The target is a PAS domain-containing protein from Kordiimonas.

Target sequence: MTIPTFSPELPDFAENPGVRGFLAAWDRWRGDSLLPKRDDIRLMDVPELMRGAMLLDAVSMGEFVFRYAGTLYEDMYGFDFTGKNYLDLTDEGLKPIRSKRLWGIVSQPAAAVWTTPSVESVDFTGVSVPILPNDPSHPRKIMQIVMLTREISEVSYKVRAQRREKIYFSDHFRYIDIGAGLPDTSVES

Starting binder: MKEEIAKLSYKEKKAAFNAVEARARGDEAEVYKNIKKLNPEISKAVLKIFESDPNSLELLDILFDAL

Predicted complex (target, then binder):
Amino acid sequence: MTIPTFSPELPDFAENPGVRGFLAAWDRWRGDSLLPKRDDIRLMDVPELMRGAMLLDAVSMGEFVFRYAGTLYEDMYGFDFTGKNYLDLTDEGLKPIRSKRLWGIVSQPAAAVWTTPSVESVDFTGVSVPILPNDPSHPRKIMQIVMLTREISEVSYKVRAQRREKIYFSDHFRYIDIGAGLPDTSVES
Amino acid sequence: MKEEIAKLSYKEKKAAFNAVEARARGDEAEVYKNIKKLNPEISKAVLKIFESDPNSLELLDILFDAL
């Protein structure tokens, strides 16, 4: 029996092997269900991607709590994201857009790909996917993977010394239909 | 092993996971950074696993499940 491969159309900025590999792994985790559960995650499928990984609890539109943040983020920002609300690490004027983007991932649900312009000669490409909690009374989760065009160890010492307190905002963002349609993005455009 | 992992604090679980993750990609400096956050008994157990299973990929999933 041949299992269908999830191969959505991606915008040019997200067409790369890391994004494709992560989406393929996520698709394997969910099997015939719309979404995988937390205990369906198999990092053995994507061990090389976990440095840039994060796992969020989508508690509400106002609260997206880091359950895990890979070592990339401490290297870039100088502190551990764990336990913090993503929106508290978001510039005030960008909180509504960030909230709507993240909530759309778990509520529609949908996957998403995103990127920022170069920051100190490093481009950020990311992919976000919804995950179900093992206990249905707990919040839905978002797993995100950030990929860099260069290893963070190659990024100049000056970039890491700048130590941002707010997480970069993505200029390009696109939802990916995982079988449930797409959230409304008319407000962003 | 899951029972012993469940007794760890979140900070200890994360340090152990980060050490295993770093080892899997060959980042020895990051392995050391995280190993030193662990008490000697836990760090010895992790290092012993590294000696017997250089890839430690199953441990990666076991520790992630605990986070």
């Amino acid at each position: 029996m041949t299992i269908p491969t999830f191969s959505p159309e991606l915008p040019d900025f997200a067409e790369n092997p890391g994004v494709r590999g992560f989406l393929a792994a996520w698709d394997r985790w969910r099997g015939d269900s719309l979404l995988p559960k937390r205990d369906d995650i198999r990092l053995m499928d994507v061990p090389e991607l976990m440095r840039g990984a994060m796992l969020l609890d989508a508690v509400s539109m106002g609260e997206f709590v880091f359950r895990y943040a890979g070592t990339l983020y401490e290297d870039m920002y100088g502190f551990d994201f764990t336990g913090k609300n993503y929106l508290d690490l978001t510039d005030e004027g960008l909180k509504p857009i960030r909230s709507k983007r993240l909530w759309g991932i778990v509520s529609q649900p949908a996957a998403a790909v995103w990127t920022t312009p170069s920051v100190e000669s490093v481009d950020f490409t990311g992919v976000s996917v919804p995950i179900l909690p093992n206990d249905p009374s707990h919040p839905r989760k978002i797993m995100q993977i950030v990929m860099l065009t260069r290893e963070i160890s190659e990024v100049s010492y000056k970039v890491r010394a700048q130590r941002r307190e707010k997480i970069y905002f993505s200029d390009h963002f696109r939802y990916i239909d995982i079988g449930a349609g797409l959230p409304d993005t008319s407000v962003e455009s | 092993m899951k029972e012993e992992i469940a007794k760890l604090s979140y900070k200890e679980k994360k340090a152990a996971f980060n050490a295993v993750e770093a080892r899997a990609r060959g980042d020895e400096a990051e392995v050391y950074k995280n190993i030193k956050k662990l008490n000697p008994e836990i760090s010895k157990a992790v290092l012993k696993i590294f000696e017997s299973d250089p890839n430690s990929l199953e441990l990666l999933d076991i520790l992630f499940d605990a986070l």

All structures and binding effects described here come from computation, not measurement.

## Mutant 1

The binder's Tyr10 hydrogen-bonds to the backbone of the target's Arg67 and rests against its Thr82. What does Tyr10His do?

Result: The swap is computed to be favorable and becomes the baseline. His10 keeps the hydrogen bond and packs against Arg67 instead of Thr82, so the smaller ring may fit this strand better. The binder's Asp65 also gains a salt bridge to the target's Arg38.

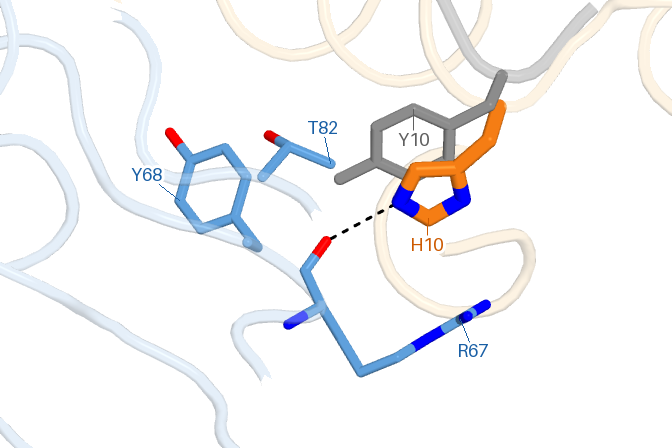
Tyr10His near the target's Arg67, Tyr68 and Thr82, with the old side chain gray, the new one orange and target residues blue. In every panel, a dashed line is a polar contact in that particular model; the discussion ignores those that don't recur across predictions.

## Mutant 2

What about Glu30Lys/Asp61Glu/Phe64Tyr/Leu67Ile? On the target, these positions touch, in order, Thr71; Arg42, Leu43 and Met44; Arg38, Ile41, Leu43 and Met50; and Arg67 and Tyr68.

Result: This set is computed to be strongly unfavorable, with no reliable placement of the binder. A hydroxyl at position 64 may suit its greasy surroundings poorly, but no swap can be singled out.

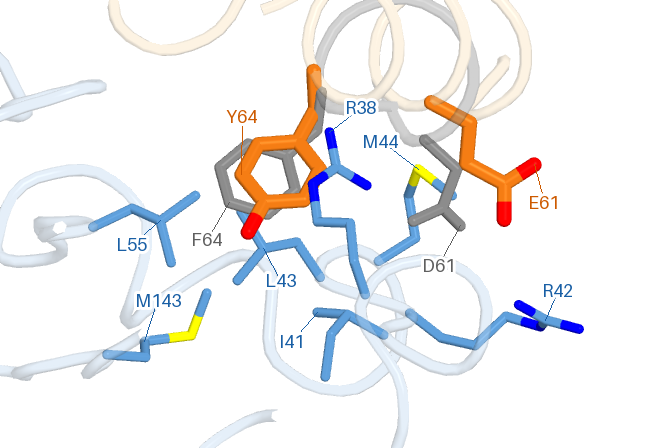
Phe64Tyr and Asp61Glu by the target's Arg38, Ile41, Arg42, Leu43 and Met44.

## Mutant 3

The binder's Phe17 and Leu60 share the target's Leu43, Glu30 meets its Thr71, and Asp65 pairs with its Arg38. How does Phe17Lys/Glu30Asp/Leu60Phe/Asp65Asn fare?

Result: It is computed to be highly unfavorable. The binder shifts, Lys17 leaves the target's Leu43 and Met50, and Asp30 loses steady contact. Placing a charge on a hydrophobic patch may contribute.

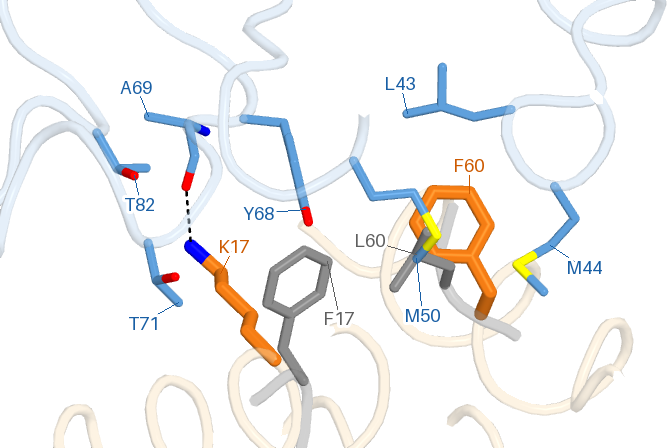
Phe17Lys and Leu60Phe near the target's Leu43, Met44, Met50 and Tyr68, with the earlier binder superimposed.

## Mutant 4

Does Glu21Ser/Arg25Lys/Glu30Met/Asp65Leu help? The binder's Glu21 touches the target's Met50 and Arg51, Arg25 its Arg51 and Thr71, Glu30 its Thr71, and Asp65 its Arg38.

Result: The effect is computed to be very unfavorable. Ser21 and Lys25 only graze the target, while Leu65 lies against its charged Asp39. Several polar contacts vanish together, and their separate costs are unknown.

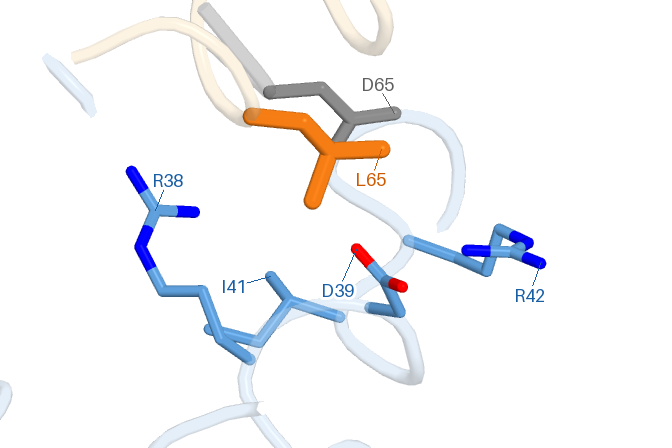
Asp65Leu beside the target's Arg38, Asp39, Ile41 and Arg42.

## Mutant 5

The binder's Lys14 and Phe17 flank the target's Tyr68, Glu21 meets its Met50 and Arg51, and Lys33 brushes its Glu74 and Asp75. What follows from Lys14Leu/Phe17Tyr/Glu21Asp/Lys33Met?

Result: Together the swaps are computed to be strongly unfavorable. No dependable complex emerges, so there are no contacts to explain why.

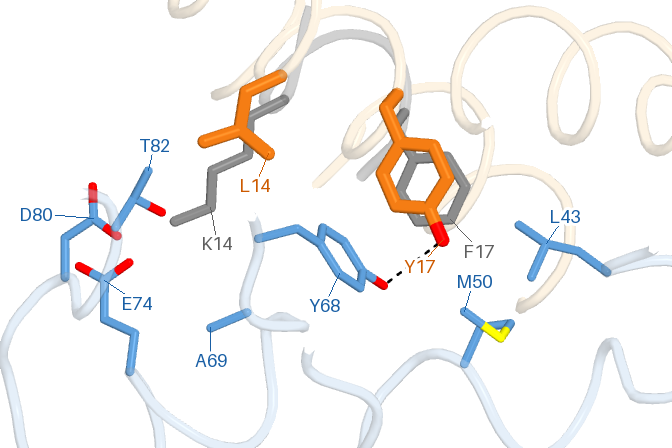
Lys14Leu and Phe17Tyr around the target's Leu43, Met50, Tyr68 and Asp80.

## Mutant 6

And Lys14Leu alone? The binder's lysine lies along the target's Tyr68, forms a salt bridge with its Asp80 and hydrogen-bonds to its Thr82.

Result: Leucine is computed to be unfavorable. It packs on Tyr68 and Thr82, but the binder's Leu60 loses the target's Pro47, and Phe64 loses its Met50. Leucine's shape may disturb how the binder sits.

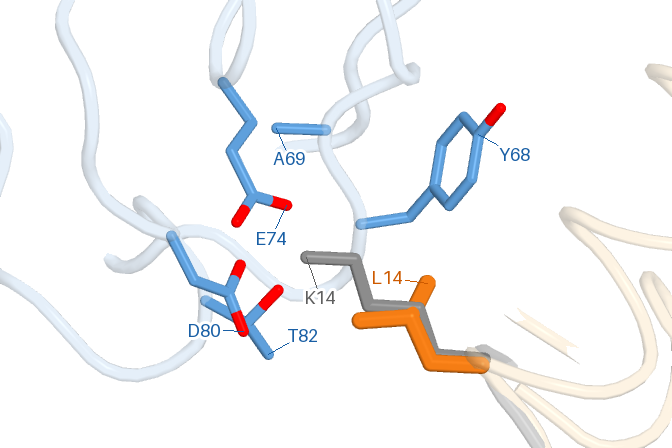
Lys14Leu with the target's Tyr68, Asp80 and Thr82.

## Mutant 7

What if the same lysine, with its links to the target's Tyr68, Asp80 and Thr82, undergoes Lys14Ile?

Result: This swap is computed to be favorable and joins the baseline. Ile14 touches Tyr68 and Thr82 as leucine did, but the binder's Leu60 and Phe64 keep their packing. Branching closer to the backbone probably fits better. Both the Lys14 and Asp65 salt bridges are gone, so neither appears essential.

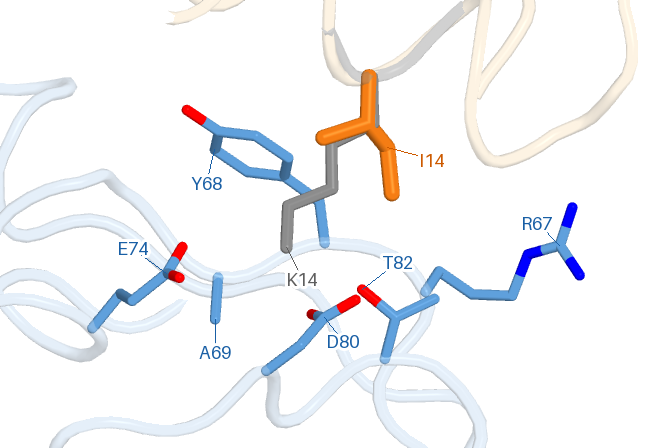
Lys14Ile with the target's Arg67, Tyr68, Asp80 and Thr82.

## Mutant 8

The binder's Phe64 nestles among the target's Arg38, Ile41, Leu43 and Met50. What happens with Phe64Val?

Result: The change is computed to be severely unfavorable, leaving the binder without a trustworthy position. Valine is hydrophobic too, but is probably too small to fill the ring's space.

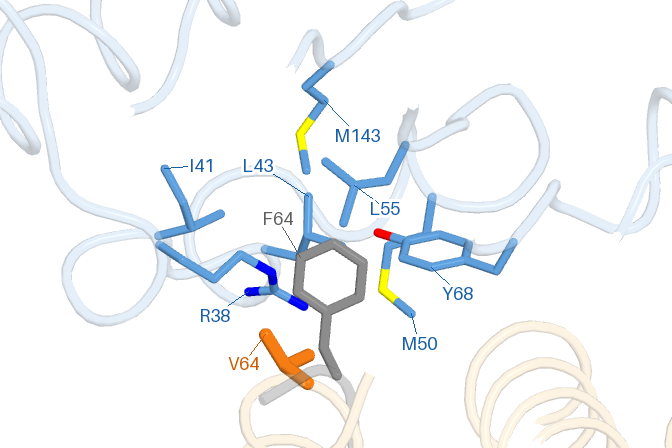
Phe64Val among the target's Arg38, Ile41, Leu43 and Met50.

## Mutant 9

The binder's Glu21 packs against the target's Met50 and Arg51 and hydrogen-bonds to the Arg51 backbone. How does Glu21Asp compare?

Result: It is computed to be about neutral, and the baseline keeps Glu21. The shorter Asp21 hardly reaches either partner, and the binder's Arg25 loses its bond to the target's Thr71. Those contacts may be worth little, or be offset by new ones, such as Arg25 against the target's Glu48.

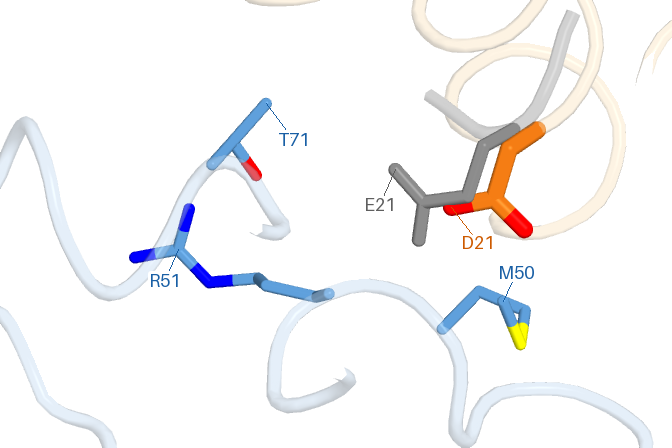
Glu21Asp near the target's Met50, Arg51 and Thr71.

## Mutant 10

The binder's Ile14, Phe17 and Leu67 all touch the target's Tyr68, while Leu57 covers its Met44 and Pro47. What does Ile14Leu/Phe17Tyr/Leu57Gln/Leu67Phe bring?

Result: The combination is computed to be highly unfavorable, and its docking is uncertain. Leu14 and Tyr17 also appeared in mutant 5, which casts suspicion on them without isolating either.

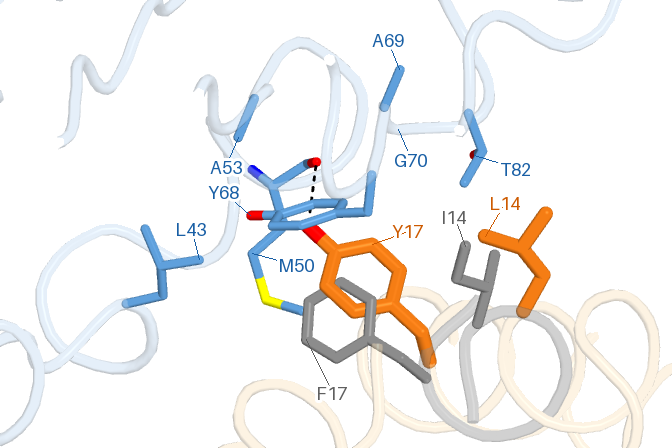
Phe17Tyr and Ile14Leu near the target's Leu43, Met50, Tyr68 and Thr82.

## Mutant 11

The binder's Arg23 and Ala24 have no steady partner, Asp65 sits near the target's like-charged Asp39, and Leu67 rests on its Tyr68. How does Arg23His/Ala24Ile/Asp65Gln/Leu67Ile fare?

Result: The set is computed to be favorable, and all four swaps enter the baseline. Gln65 hydrogen-bonds to the backbone of the target's Arg38 and Ile41, while Ile67 adds packing and a backbone hydrogen bond with its Arg67. His23 and Ile24 make no lasting contact. Trading repulsion for hydrogen bonds plausibly helps, though the credit cannot be divided.

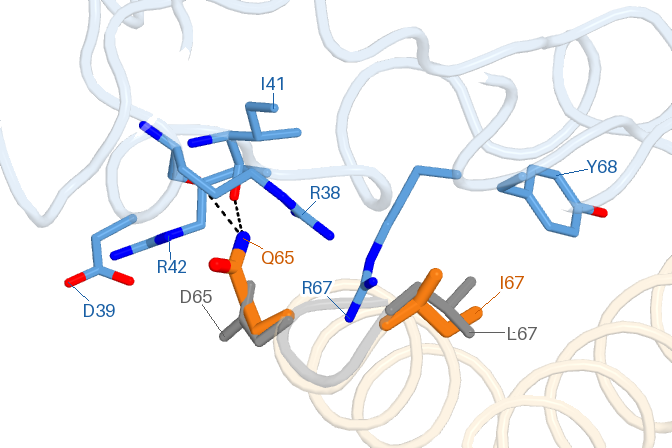
Leu67Ile and Asp65Gln beside the target's Arg38, Asp39, Ile41, Arg67 and Tyr68.

## Mutant 12

The binder's Arg25 hydrogen-bonds to the target's Thr71 and packs against its Arg51, despite their shared positive charge. What does Arg25Glu do?

Result: Reversing the charge is computed to be strongly unfavorable. Glu25 finds no stable partner, and the binder's Glu21 and Leu60 lose contacts too. Arginine's long reach and flat tip may matter more than the repulsion.

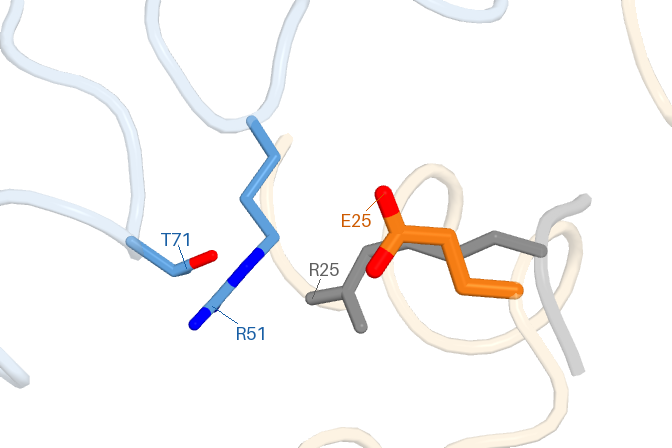
Arg25Glu next to the target's Arg51 and Thr71.

## Mutant 13

What about His10Pro/Glu21Gln/Arg25Pro/Gln65Arg? The binder's His10 holds the target's Arg67, Glu21 and Arg25 meet its Arg51, and Gln65 bonds to its Arg38 and Ile41.

Result: This mutant is computed to be very unfavorable, with no credible bound arrangement. Proline lacks a backbone hydrogen-bond donor, so two in one helix may distort it.

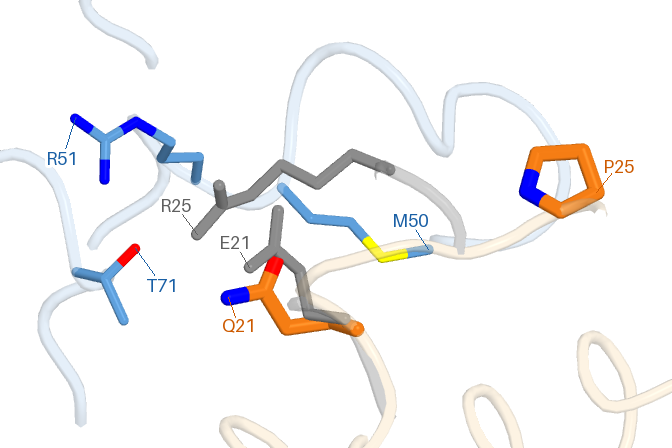
Glu21Gln and Arg25Pro near the target's Met50, Arg51 and Thr71.

## Mutant 14

The binder's Asn18 hydrogen-bonds to the target's Tyr68 and touches its Thr71. How does Asn18His do?

Result: Histidine is computed to be unfavorable. It packs on both residues but bonds to the backbone of the target's Ala69 instead, and the binder's Ile14 loses the target's Thr82. The ring may be too bulky here.

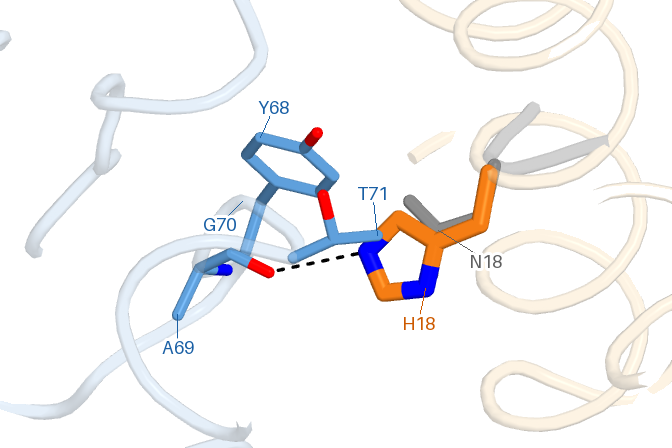
Asn18His by the target's Tyr68, Ala69, Gly70 and Thr71.

## Mutant 15

The binder's last residue, Ile67, lies against the target's Arg67 and Tyr68. What comes of Ile67Trp?

Result: The swap is computed to be unfavorable. Trp67 reaches the target's Leu55 and adds a backbone hydrogen bond with its Arg38, but the binder's Ile14 and Phe64 each lose a packing partner. The large ring seems to fit at their expense.

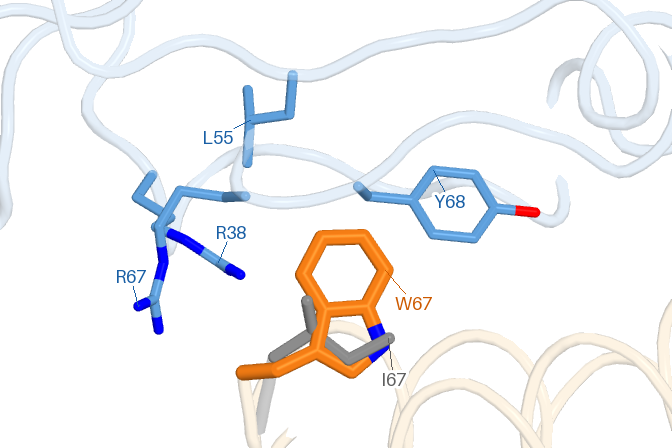
Ile67Trp among the target's Arg38, Leu55, Arg67 and Tyr68.

## Mutant 16

The binder's His10 meets the target's Arg67, Asn18 its Tyr68 and Thr71, Lys33 its Glu74 through a salt bridge, and Leu57 its Met44 and Pro47. What does His10Gln/Asn18Thr/Lys33Arg/Leu57Met change?

Result: The net effect is computed to be unfavorable. Gln10 and Thr18 merely skim the target, Arg33 loses the salt bridge, and Met57 retains only Pro47. Several small losses probably add up.

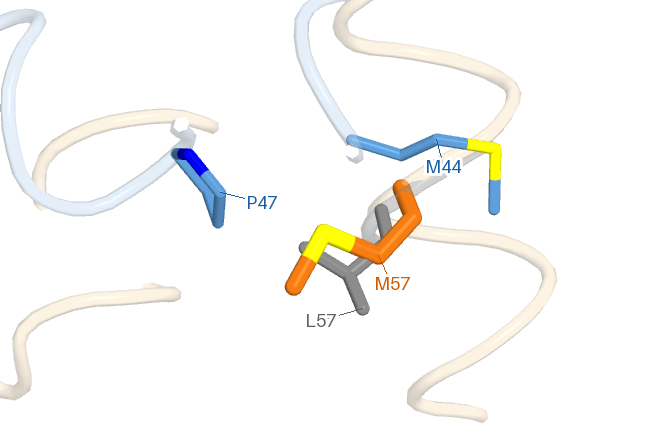
Leu57Met over the target's Met44 and Pro47.

## Mutant 17

How about Asn18Ala/Lys33Tyr/Leu60Val/Gln65Arg? On the target, these positions touch, in order, Tyr68 and Thr71; Glu74; Leu43 and Pro47; and the backbone of Arg38 and Ile41.

Result: These swaps are computed to be strongly unfavorable. Ala18 cannot bond to Tyr68, Tyr33 turns the salt bridge into a hydrogen bond, Val60 leaves Pro47, and Arg65 nears the target's positive Arg42. Any of these could contribute.

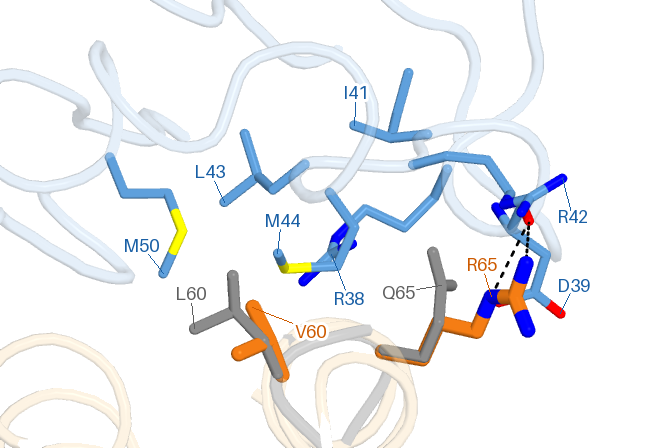
Gln65Arg and Leu60Val near the target's Arg38, Asp39, Arg42, Leu43 and Met44.

## Mutant 18

Asn18Gln lengthens the binder's amide, which bonds to the target's Tyr68 and touches its Thr71. Does one more carbon matter?

Result: Glutamine is computed to be unfavorable. It keeps both contacts and adds a hydrogen bond to the backbone of the target's Ala69, so the contacts do not explain the decline.

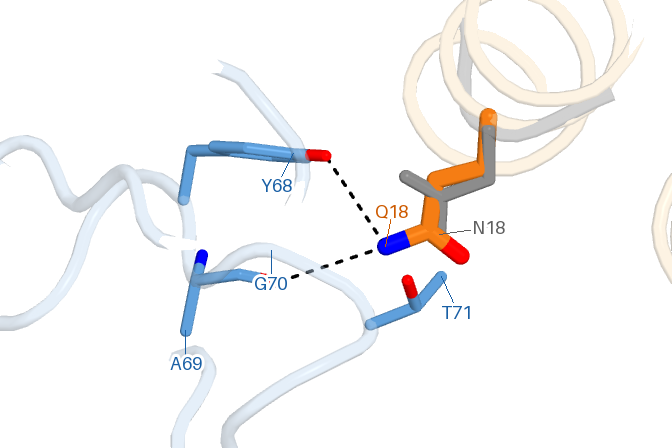
Asn18Gln by the target's Tyr68, Ala69, Gly70 and Thr71.

## The resulting design

The best design is mutant 11, which carries Tyr10His/Lys14Ile/Arg23His/Ala24Ile/Asp65Gln/Leu67Ile. It is computed to be far more favorable than the start, and its interface is predicted with confidence.

Final binder: MKEEIAKLSHKEKIAAFNAVEAHIRGDEAEVYKNIKKLNPEISKAVLKIFESDPNSLELLDILFQAI

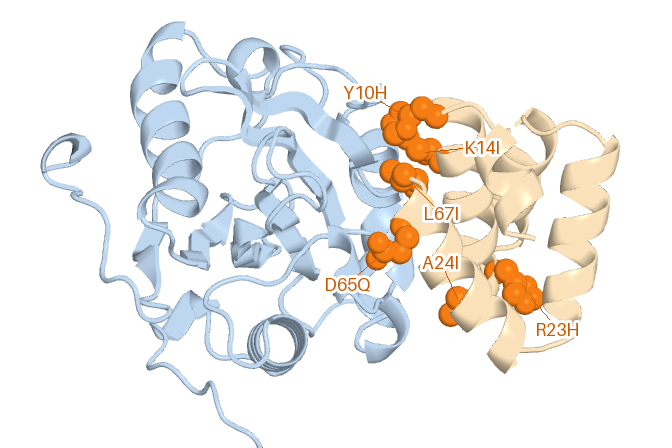
The final complex, with the target pale blue, the binder pale orange and side chains that differ from the start as orange spheres.

## What this target wants

The predictions favor hydrophobic cover over the target's Leu43, Met44, Pro47, Met50 and Tyr68. The binder supplies it with Phe17, Leu57, Leu60 and Phe64, and the evidence is clearest for a large ring at 64. Beside the target's Tyr68, the preference is for isoleucine over leucine or lysine at binder position 14, and over tryptophan at 67.

Around this core, the predictions favor particular polar shapes on the binder: His10 for the backbone of the target's Arg67, a compact Asn18 for its Tyr68, and Arg25 against its Arg51. Neutral Gln65 appears to suit the backbone near the target's Asp39, though it was never tested alone. Binder position 21 accepts either acid.

They argue against shrinking the binder's Phe64, enlarging Asn18 or making position 25 acidic, and, less directly, against prolines in the contact helix. An extra contact is not enough to improve predicted binding, especially when it loosens packing elsewhere.